The starting design is a 116-residue nanobody (VHH) that sits against a KilA-N domain-containing protein from Trichomonas vaginalis, using all three CDRs and part of its framework.

Target sequence, possibly a single domain of the protein: MEKKLHAKDEVMKAKDKSIQKRIPRSVPKGKEKNYKYMIYTEEMENEEDRDMVMLHLVRRNNKSFYDLAKIYKSDRNWFYRENLPISMTPNEDVKQIVQDTLPQTHYDMKGCTILTFKEDLPLLKEKITEYFDNFKQVE

Starting binder: QVQLQESGGGLVQAGGSLRLSCAASGNISFTPLMGWYRQAPGKEREFVAGIMQGRTRGADSVKGRFTISRDNAKNTVYLQMNSLKPEDTAVYYCAARSLFTNRSYWGQGTQVTVSS

Backbone model:
Amino acid sequence: MEKKLHAKDEVMKAKDKSIQKRIPRSVPKGKEKNYKYMIYTEEMENEEDRDMVMLHLVRRNNKSFYDLAKIYKSDRNWFYRENLPISMTPNEDVKQIVQDTLPQTHYDMKGCTILTFKEDLPLLKEKITEYFDNFKQVE
Amino acid sequence: QVQLQESGGGLVQAGGSLRLSCAASGNISFTPLMGWYRQAPGKEREFVAGIMQGRTRGADSVKGRFTISRDNAKNTVYLQMNSLKPEDTAVYYCAARSLFTNRSYWGQGTQVTVSS
């Protein structure tokens, strides 16, 4: 992972929508949309395990996401969202989605890592995408 | 750290059966993937059977003859070997995979010898 990325100010990408839109009278603390979320993959080391995959769950603010730039730009980037409020709990919610979607024999998880089968990834991505697309945002 | 201790190996005649055990201790909450490998003299170590939660996999050379199972209460994985053949003669190793490091932990191995 690259140690320091000084290249960009992600704030400039929060461009014209906020300018065109009247800012609410107050933005409650914790309602700022300055977090990024990624789920990235890691291949199993051994050939006999190639039907499985590890998913790594990470949330970063805009400033600290530079540590993940190499993974973000690679084929390991499986799921990505940005402009998330700090009030959102994506790691807990994604783990709950896995538990609600798959039989217990199809996964195991510890901390921010999920072991599952590649065959289950399309269904998981569908359910995770649905969660993020339906999340209520504060204007 | 995870420690693995195999047992149950020995000498058996062709057509016989053996049950290998692998007791796991230490920080085993990080090793959901466990399995058995074997190495015959002069050959590379090869996969025999694996288990994740309750889903099992086995090498084609042993399907129908070997069954892997796990007792979570005892933190022990078993390999039931039936219809043994001389070509099954090998040192059998228990392995566990870490979710944190994607590293394998290995036992010391147990000798299985199948005489014709």

Numbering runs sequentially along each chain, not by an antibody scheme. All structures and effects here come from computation, not from experiment.

In the middle of the interface, binder Leu33, Met52 and Leu99 cover a hydrophobic patch that includes target Met52, Met54, Leu115 and Phe117 (note that both chains have a Met52). Around it, binder Arg55 pairs with target Glu119, Arg57 with target Asp49 and Asp51, and Arg97 with target Glu48 and Asp49. Framework residues Tyr37 and Phe47 also meet target Glu48. Each trial is compared with the parent, meaning the best design so far.

Following S98N, the binder is predicted to bind much more strongly, and this becomes the parent. Neither serine nor asparagine at this CDR3 position holds a lasting contact with the target, but the pose shifts. Binder Phe100 settles onto target Met54, Asp108 and Met109, while binder Pro32 leaves target Asp108 and binder Asn102 leaves target Met54. The benefit is probably indirect, through how the loop sits.

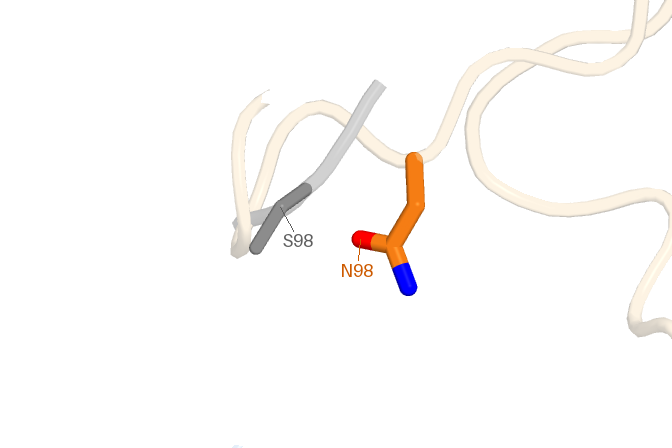
S98N, with the old side chain gray and the new one orange; target residues, blue in the close-ups, are too distant to be drawn here. Here and below, any dashes link polar atoms that lie close in one sampled model; the text goes by what most predictions agree on, which may be fewer bonds.

The binder is next changed by T31Y and N102R. Predicted binding improves, and both are kept. Asn102 in CDR3 only grazes target Glu45, whereas the longer, positive arginine forms salt bridges with target Glu42 and Glu45. In CDR1, Thr31 brushes target Asp108 and Tyr31 has no stable partner, though binder Pro32 regains its contact with Asp108. The salt bridges are the likelier explanation, but neither mutation is tested alone.

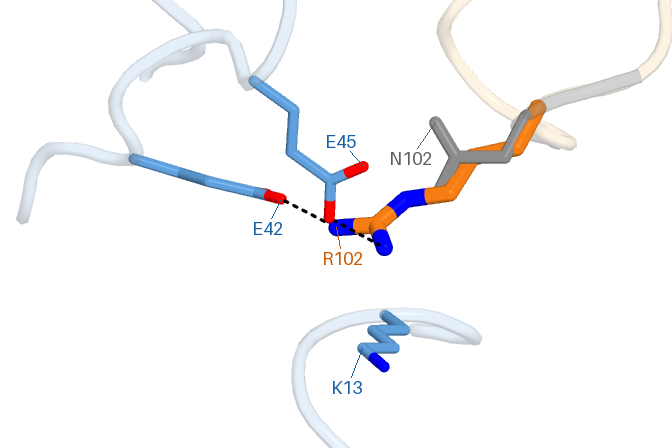
N102R with target Lys13, Glu42 and Glu45.

The F100W variant has lower predicted affinity than the parent and is dropped. Binder Phe100 lies across target Met54, Asp108, Met109, Lys110, Thr113 and Leu115, and tryptophan retains only Lys110 and Thr113. The larger ring seems unable to seat as well on these strands.

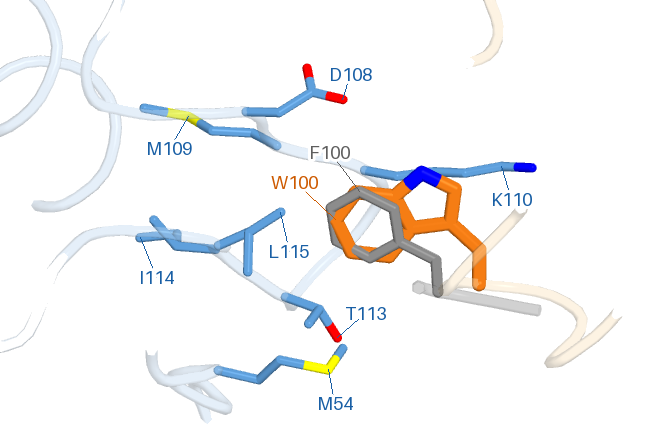
F100W with target Met54, Asp108, Met109, Lys110, Thr113 and Leu115.

Where F100I is made, modelled affinity is about preserved, and the parent stays. Isoleucine keeps the phenylalanine's contacts except target Met54, while binder Leu99 picks up target Asp49 and binder Thr101 picks up target Lys110. Apparently a suitably sized aliphatic group can stand in for the ring.

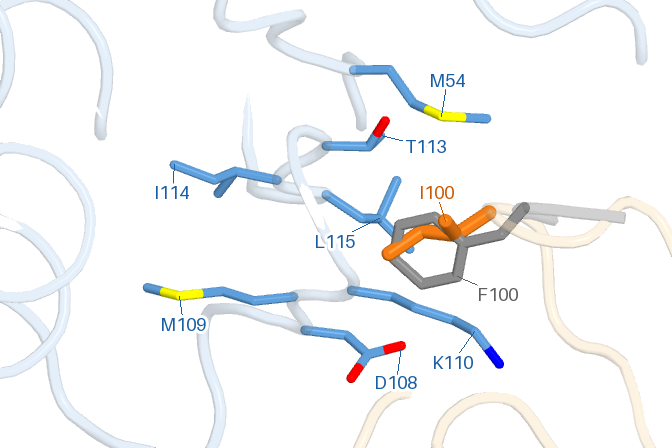
F100I among target Met54, Asp108, Met109, Lys110, Thr113 and Leu115.

If M52N and R102N were made, binding would probably be severely compromised, so neither is kept. No reliable pose emerges. In the parent, binder Met52 in CDR2 rests on target Tyr107, Asp108, Leu115 and Phe117, a largely nonpolar surface that should suit a short amide poorly. Reverting Arg102 also removes the charge that pairs with target Glu42 and Glu45, so both mutations may contribute.

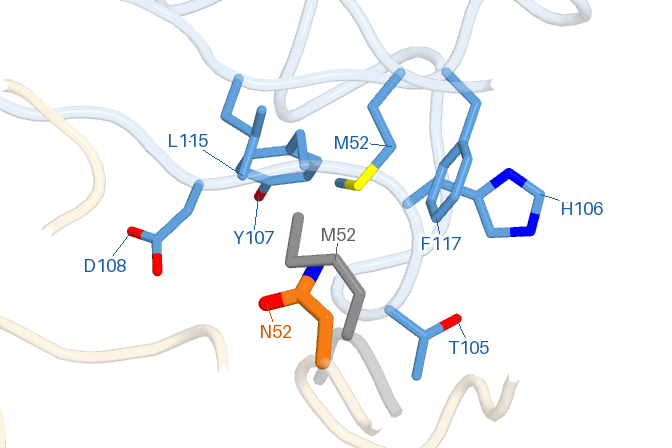
M52N with target Met52, Tyr107, Asp108, Leu115 and Phe117.

Following M52Y and F100M, the binder is expected to bind more weakly, and the parent stands. Met100 reaches the same target residues as Phe100. Tyr52 keeps target Leu115 and Phe117 and adds target Met52, but loses Tyr107 and Asp108, and binder Gln53 loses its hydrogen bond to the target Tyr107 backbone. That points toward position 52, though the paired mutations leave it unproven.

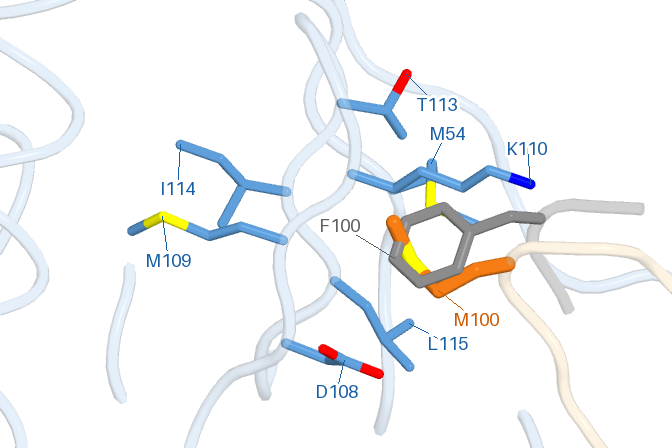
F100M beside target Met54, Asp108, Met109, Lys110, Thr113 and Leu115.

The binder is changed by L99F, and the predicted result is weaker binding, so leucine stays. Leu99 in CDR3 touches target Leu115, and phenylalanine extends this to target Met54 and Asp108. However, neighbouring binder Phe100 loses Met54 and Leu115. The two rings appear to compete for one surface, so a residue can gain contacts while the design loses out.

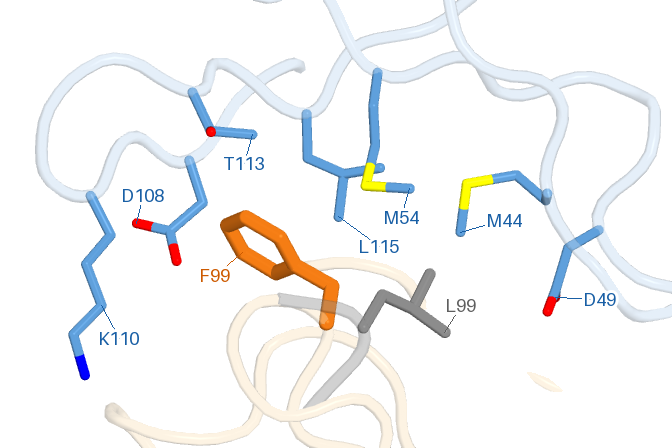
L99F with target Met44, Met54, Asp108 and Leu115.

For the variant carrying R97V and F100S, computed affinity falls far below the parent's, and it is discarded. The binder cannot be placed with confidence. Valine cannot replace the salt bridges from Arg97 to target Glu48 and Asp49, and serine offers little of Phe100's nonpolar surface. Either CDR3 loss could be responsible.

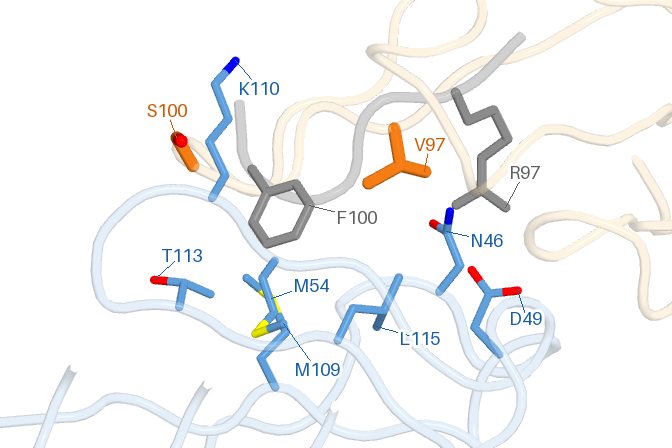
R97V and F100S with target Asn46, Asp49, Met54, Met109, Lys110 and Leu115.

Where G54N and R55I are made, predicted affinity drops sharply, and both are left behind. Again there is no dependable pose. In the parent's CDR2, Gly54 just reaches target Thr105, while Arg55 lies along target His106 and Phe117 and pairs with Glu119. Isoleucine removes that charge, and replacing glycine may strain the turn, but the effects cannot be separated.

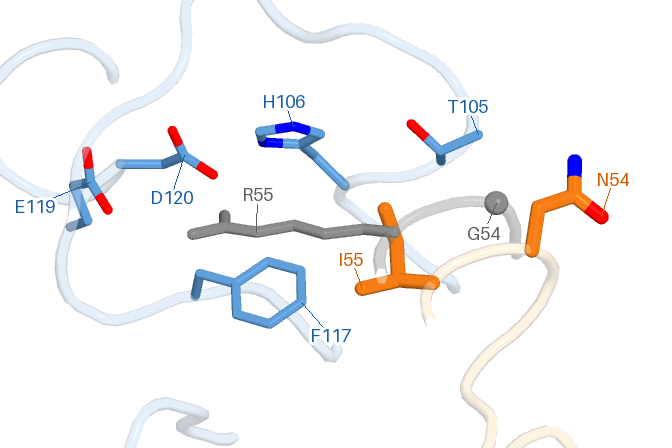
G54N and R55I with target Thr105, His106, Phe117 and Glu119.

If F100M and R102A were made, binding would be expected to suffer badly, so the parent is unchanged. The modelled pose is too uncertain to read. Methionine preserves position 100's contacts in its earlier pairing, so suspicion falls on Ala102, which cannot bridge to target Glu42 and Glu45, although it is not tested alone.

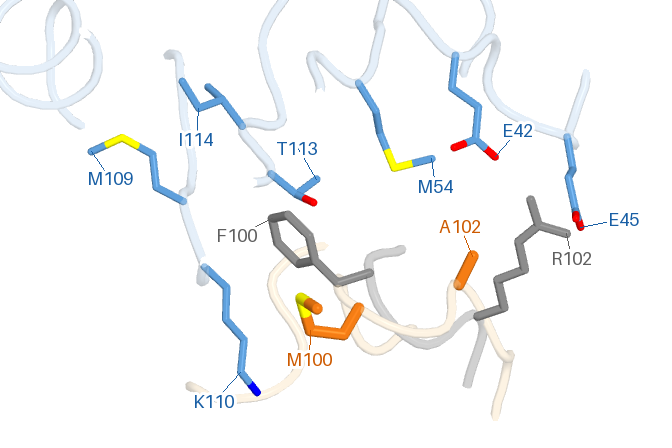
F100M and R102A with target Glu42, Glu45, Met54, Met109 and Lys110.

Following G54Y, the binder is predicted to bind more weakly, so glycine is retained. Despite its bulk, tyrosine only skims target Thr105, as glycine does, and the hydrogen bond from binder Gln53 to the target Tyr107 backbone disappears. Glycine may allow a loop shape that positions its neighbour.

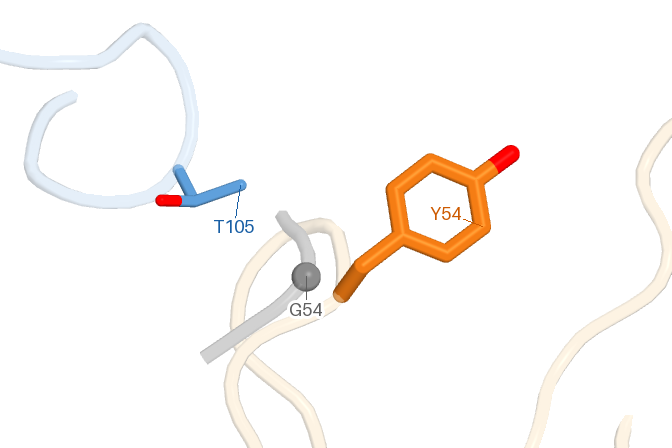
G54Y next to target Thr105.

The binder is changed by M52F, and predicted binding strengthens, giving a new parent. Phenylalanine keeps the methionine's contacts with target Tyr107, Asp108, Leu115 and Phe117 and adds target Met52, although binder Arg57 loses some packing against target Asp51. A flat, nonpolar ring plausibly fills this patch better. The earlier tyrosine differs only by a hydroxyl, which may be unwelcome here, but that trial also carries F100M.

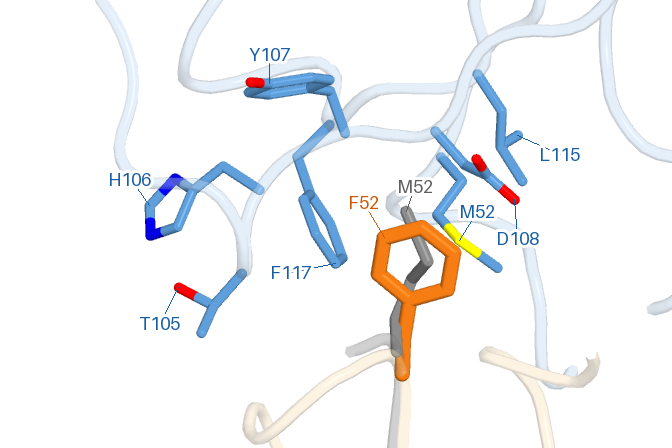
M52F with target Met52, Tyr107, Asp108, Leu115 and Phe117.

The R55D variant has much lower computed affinity than the parent and is set aside. Binder Arg55 leans on target Phe117 and forms a salt bridge with target Glu119, whereas aspartate finds no lasting partner. It is probably too short for the ring, and its charge should repel the glutamate.

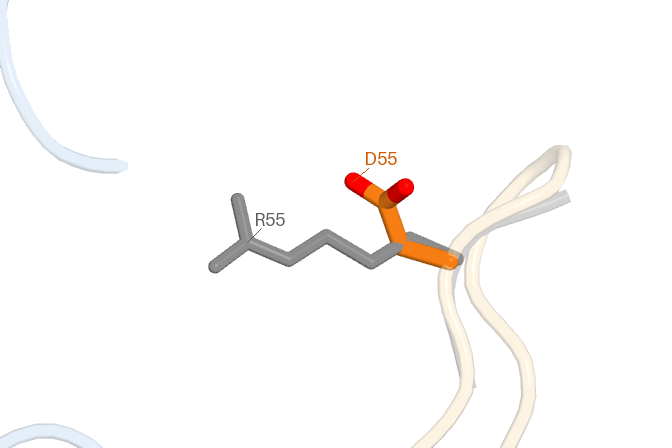
R55D, with the old binder laid onto the new pose and no target residue near enough to draw.

Where R57D is made, predicted affinity falls steeply, and the parent stays. Arg57 in CDR2 pairs with target Asp49 and Asp51, hydrogen bonds to the target Glu48 backbone and touches target Met52. Aspartate gives all this up and puts a negative charge beside Asp51, presumably turning attraction into repulsion.

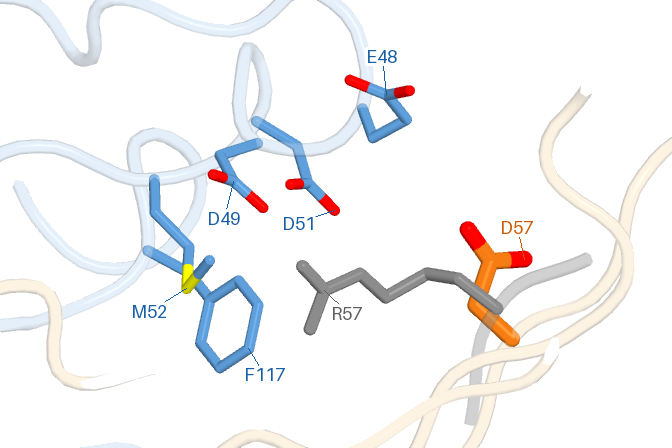
R57D with target Glu48, Asp49, Asp51 and Met52.

If P32N and R57K were made, binding would be expected to improve, and both are carried forward. In CDR1, Pro32 only brushes target Asp108, while asparagine hydrogen bonds to it. Lys57 keeps the salt bridge to target Asp51 and the bond to the Glu48 backbone, but lets go of target Asp49 and Met52. Meanwhile binder Leu99 gains target Met44 and Met52. The new hydrogen bond may help while lysine supplies enough charge, but the credit cannot be divided.

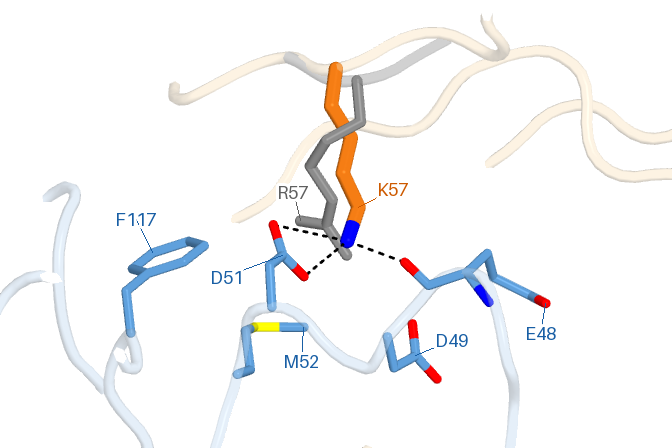
R57K with target Glu48, Asp49, Asp51 and Met52.

Following F100R, the binder is predicted to bind far more weakly, and the mutation is dropped. No trustworthy pose results. Binder Phe100 covers target Asp108, Met109, Lys110, Thr113 and Leu115 in the parent. Despite the nearby aspartate, this site seems to call for nonpolar packing, and arginine would bring a positive charge close to Lys110.

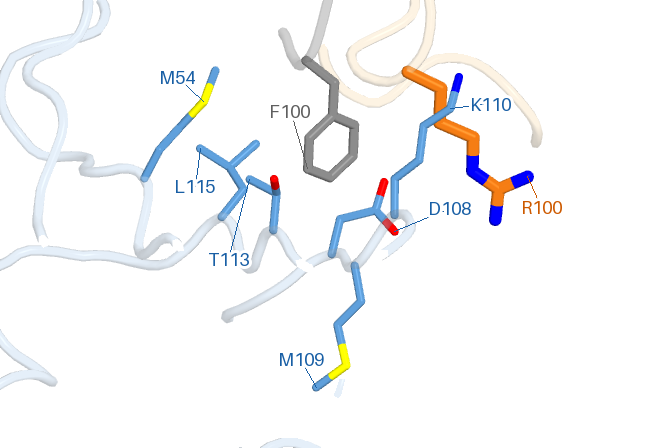
F100R laid onto the parent's pose, with target Met54, Asp108, Met109, Lys110, Thr113 and Leu115.

The binder is changed by F100A. Modelled binding is greatly impaired, so phenylalanine stays. Of the surface the ring covers, alanine only just reaches target Lys110, and binder Leu99 also loses target Met44. Being nonpolar is apparently not enough without the size to span these strands.

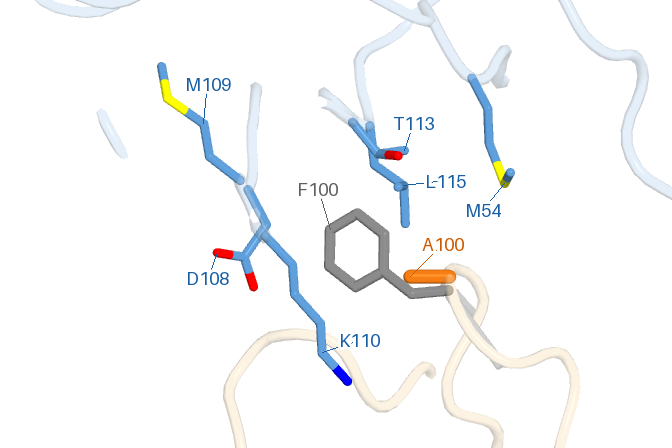
F100A with target Met54, Asp108, Met109, Lys110, Thr113 and Leu115.

The R97M variant has far lower predicted affinity than the parent and is not kept. Its placement on the target is uncertain. Methionine is long and flexible like arginine but cannot form salt bridges with target Glu48 and Asp49. Together with the valine trial, this suggests that charge is what matters here.

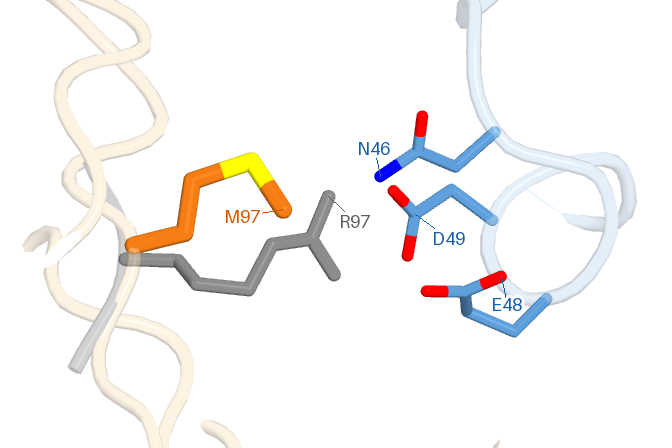
R97M laid onto the parent's pose, with target Asn46, Glu48 and Asp49.

The best design overall carries T31Y, P32N, M52F, R57K, S98N and N102R. It is predicted to bind far more strongly than the start, with a confidently modelled interface.

Final binder: QVQLQESGGGLVQAGGSLRLSCAASGNISFYNLMGWYRQAPGKEREFVAGIFQGRTKGADSVKGRFTISRDNAKNTVYLQMNSLKPEDTAVYYCAARNLFTRRSYWGQGTQVTVSS

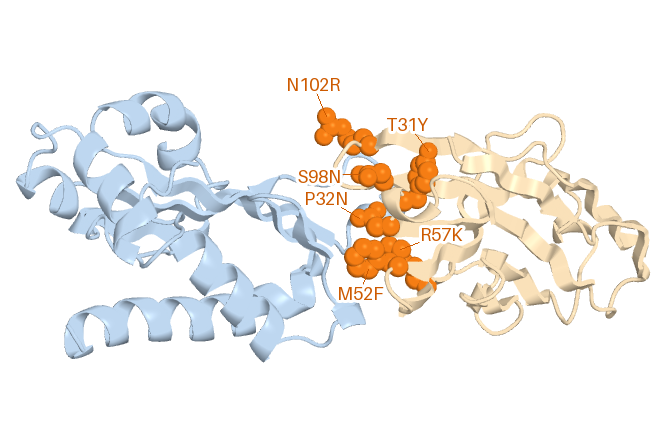
The final complex, with the target pale blue, the binder pale orange and side chains that differ from the start as orange spheres.

Against this target, the predictions favor a well-fitted nonpolar centre with positive charges around it. In the centre, binder Phe52 covers target Tyr107, Leu115 and Phe117, Leu99 meets target Met44, Met52 and Leu115, and Phe100 lies across the strands bearing target Met109 and Thr113. Isoleucine does about as well at 100, but tryptophan, alanine and arginine are disfavored, as is a second ring at 99.

Around that centre, the favored charges are binder Arg55 for target Glu119, Lys57 or Arg57 for target Asp51, Arg97 for target Glu48 and Asp49, and probably Arg102 for target Glu42 and Glu45. Every variant that removes or reverses one of them is predicted to bind far more weakly. The predictions also favor keeping binder Gly54 and Asn98, probably for loop shape, and, less certainly, a hydrogen bond donor at binder position 32 facing target Asp108.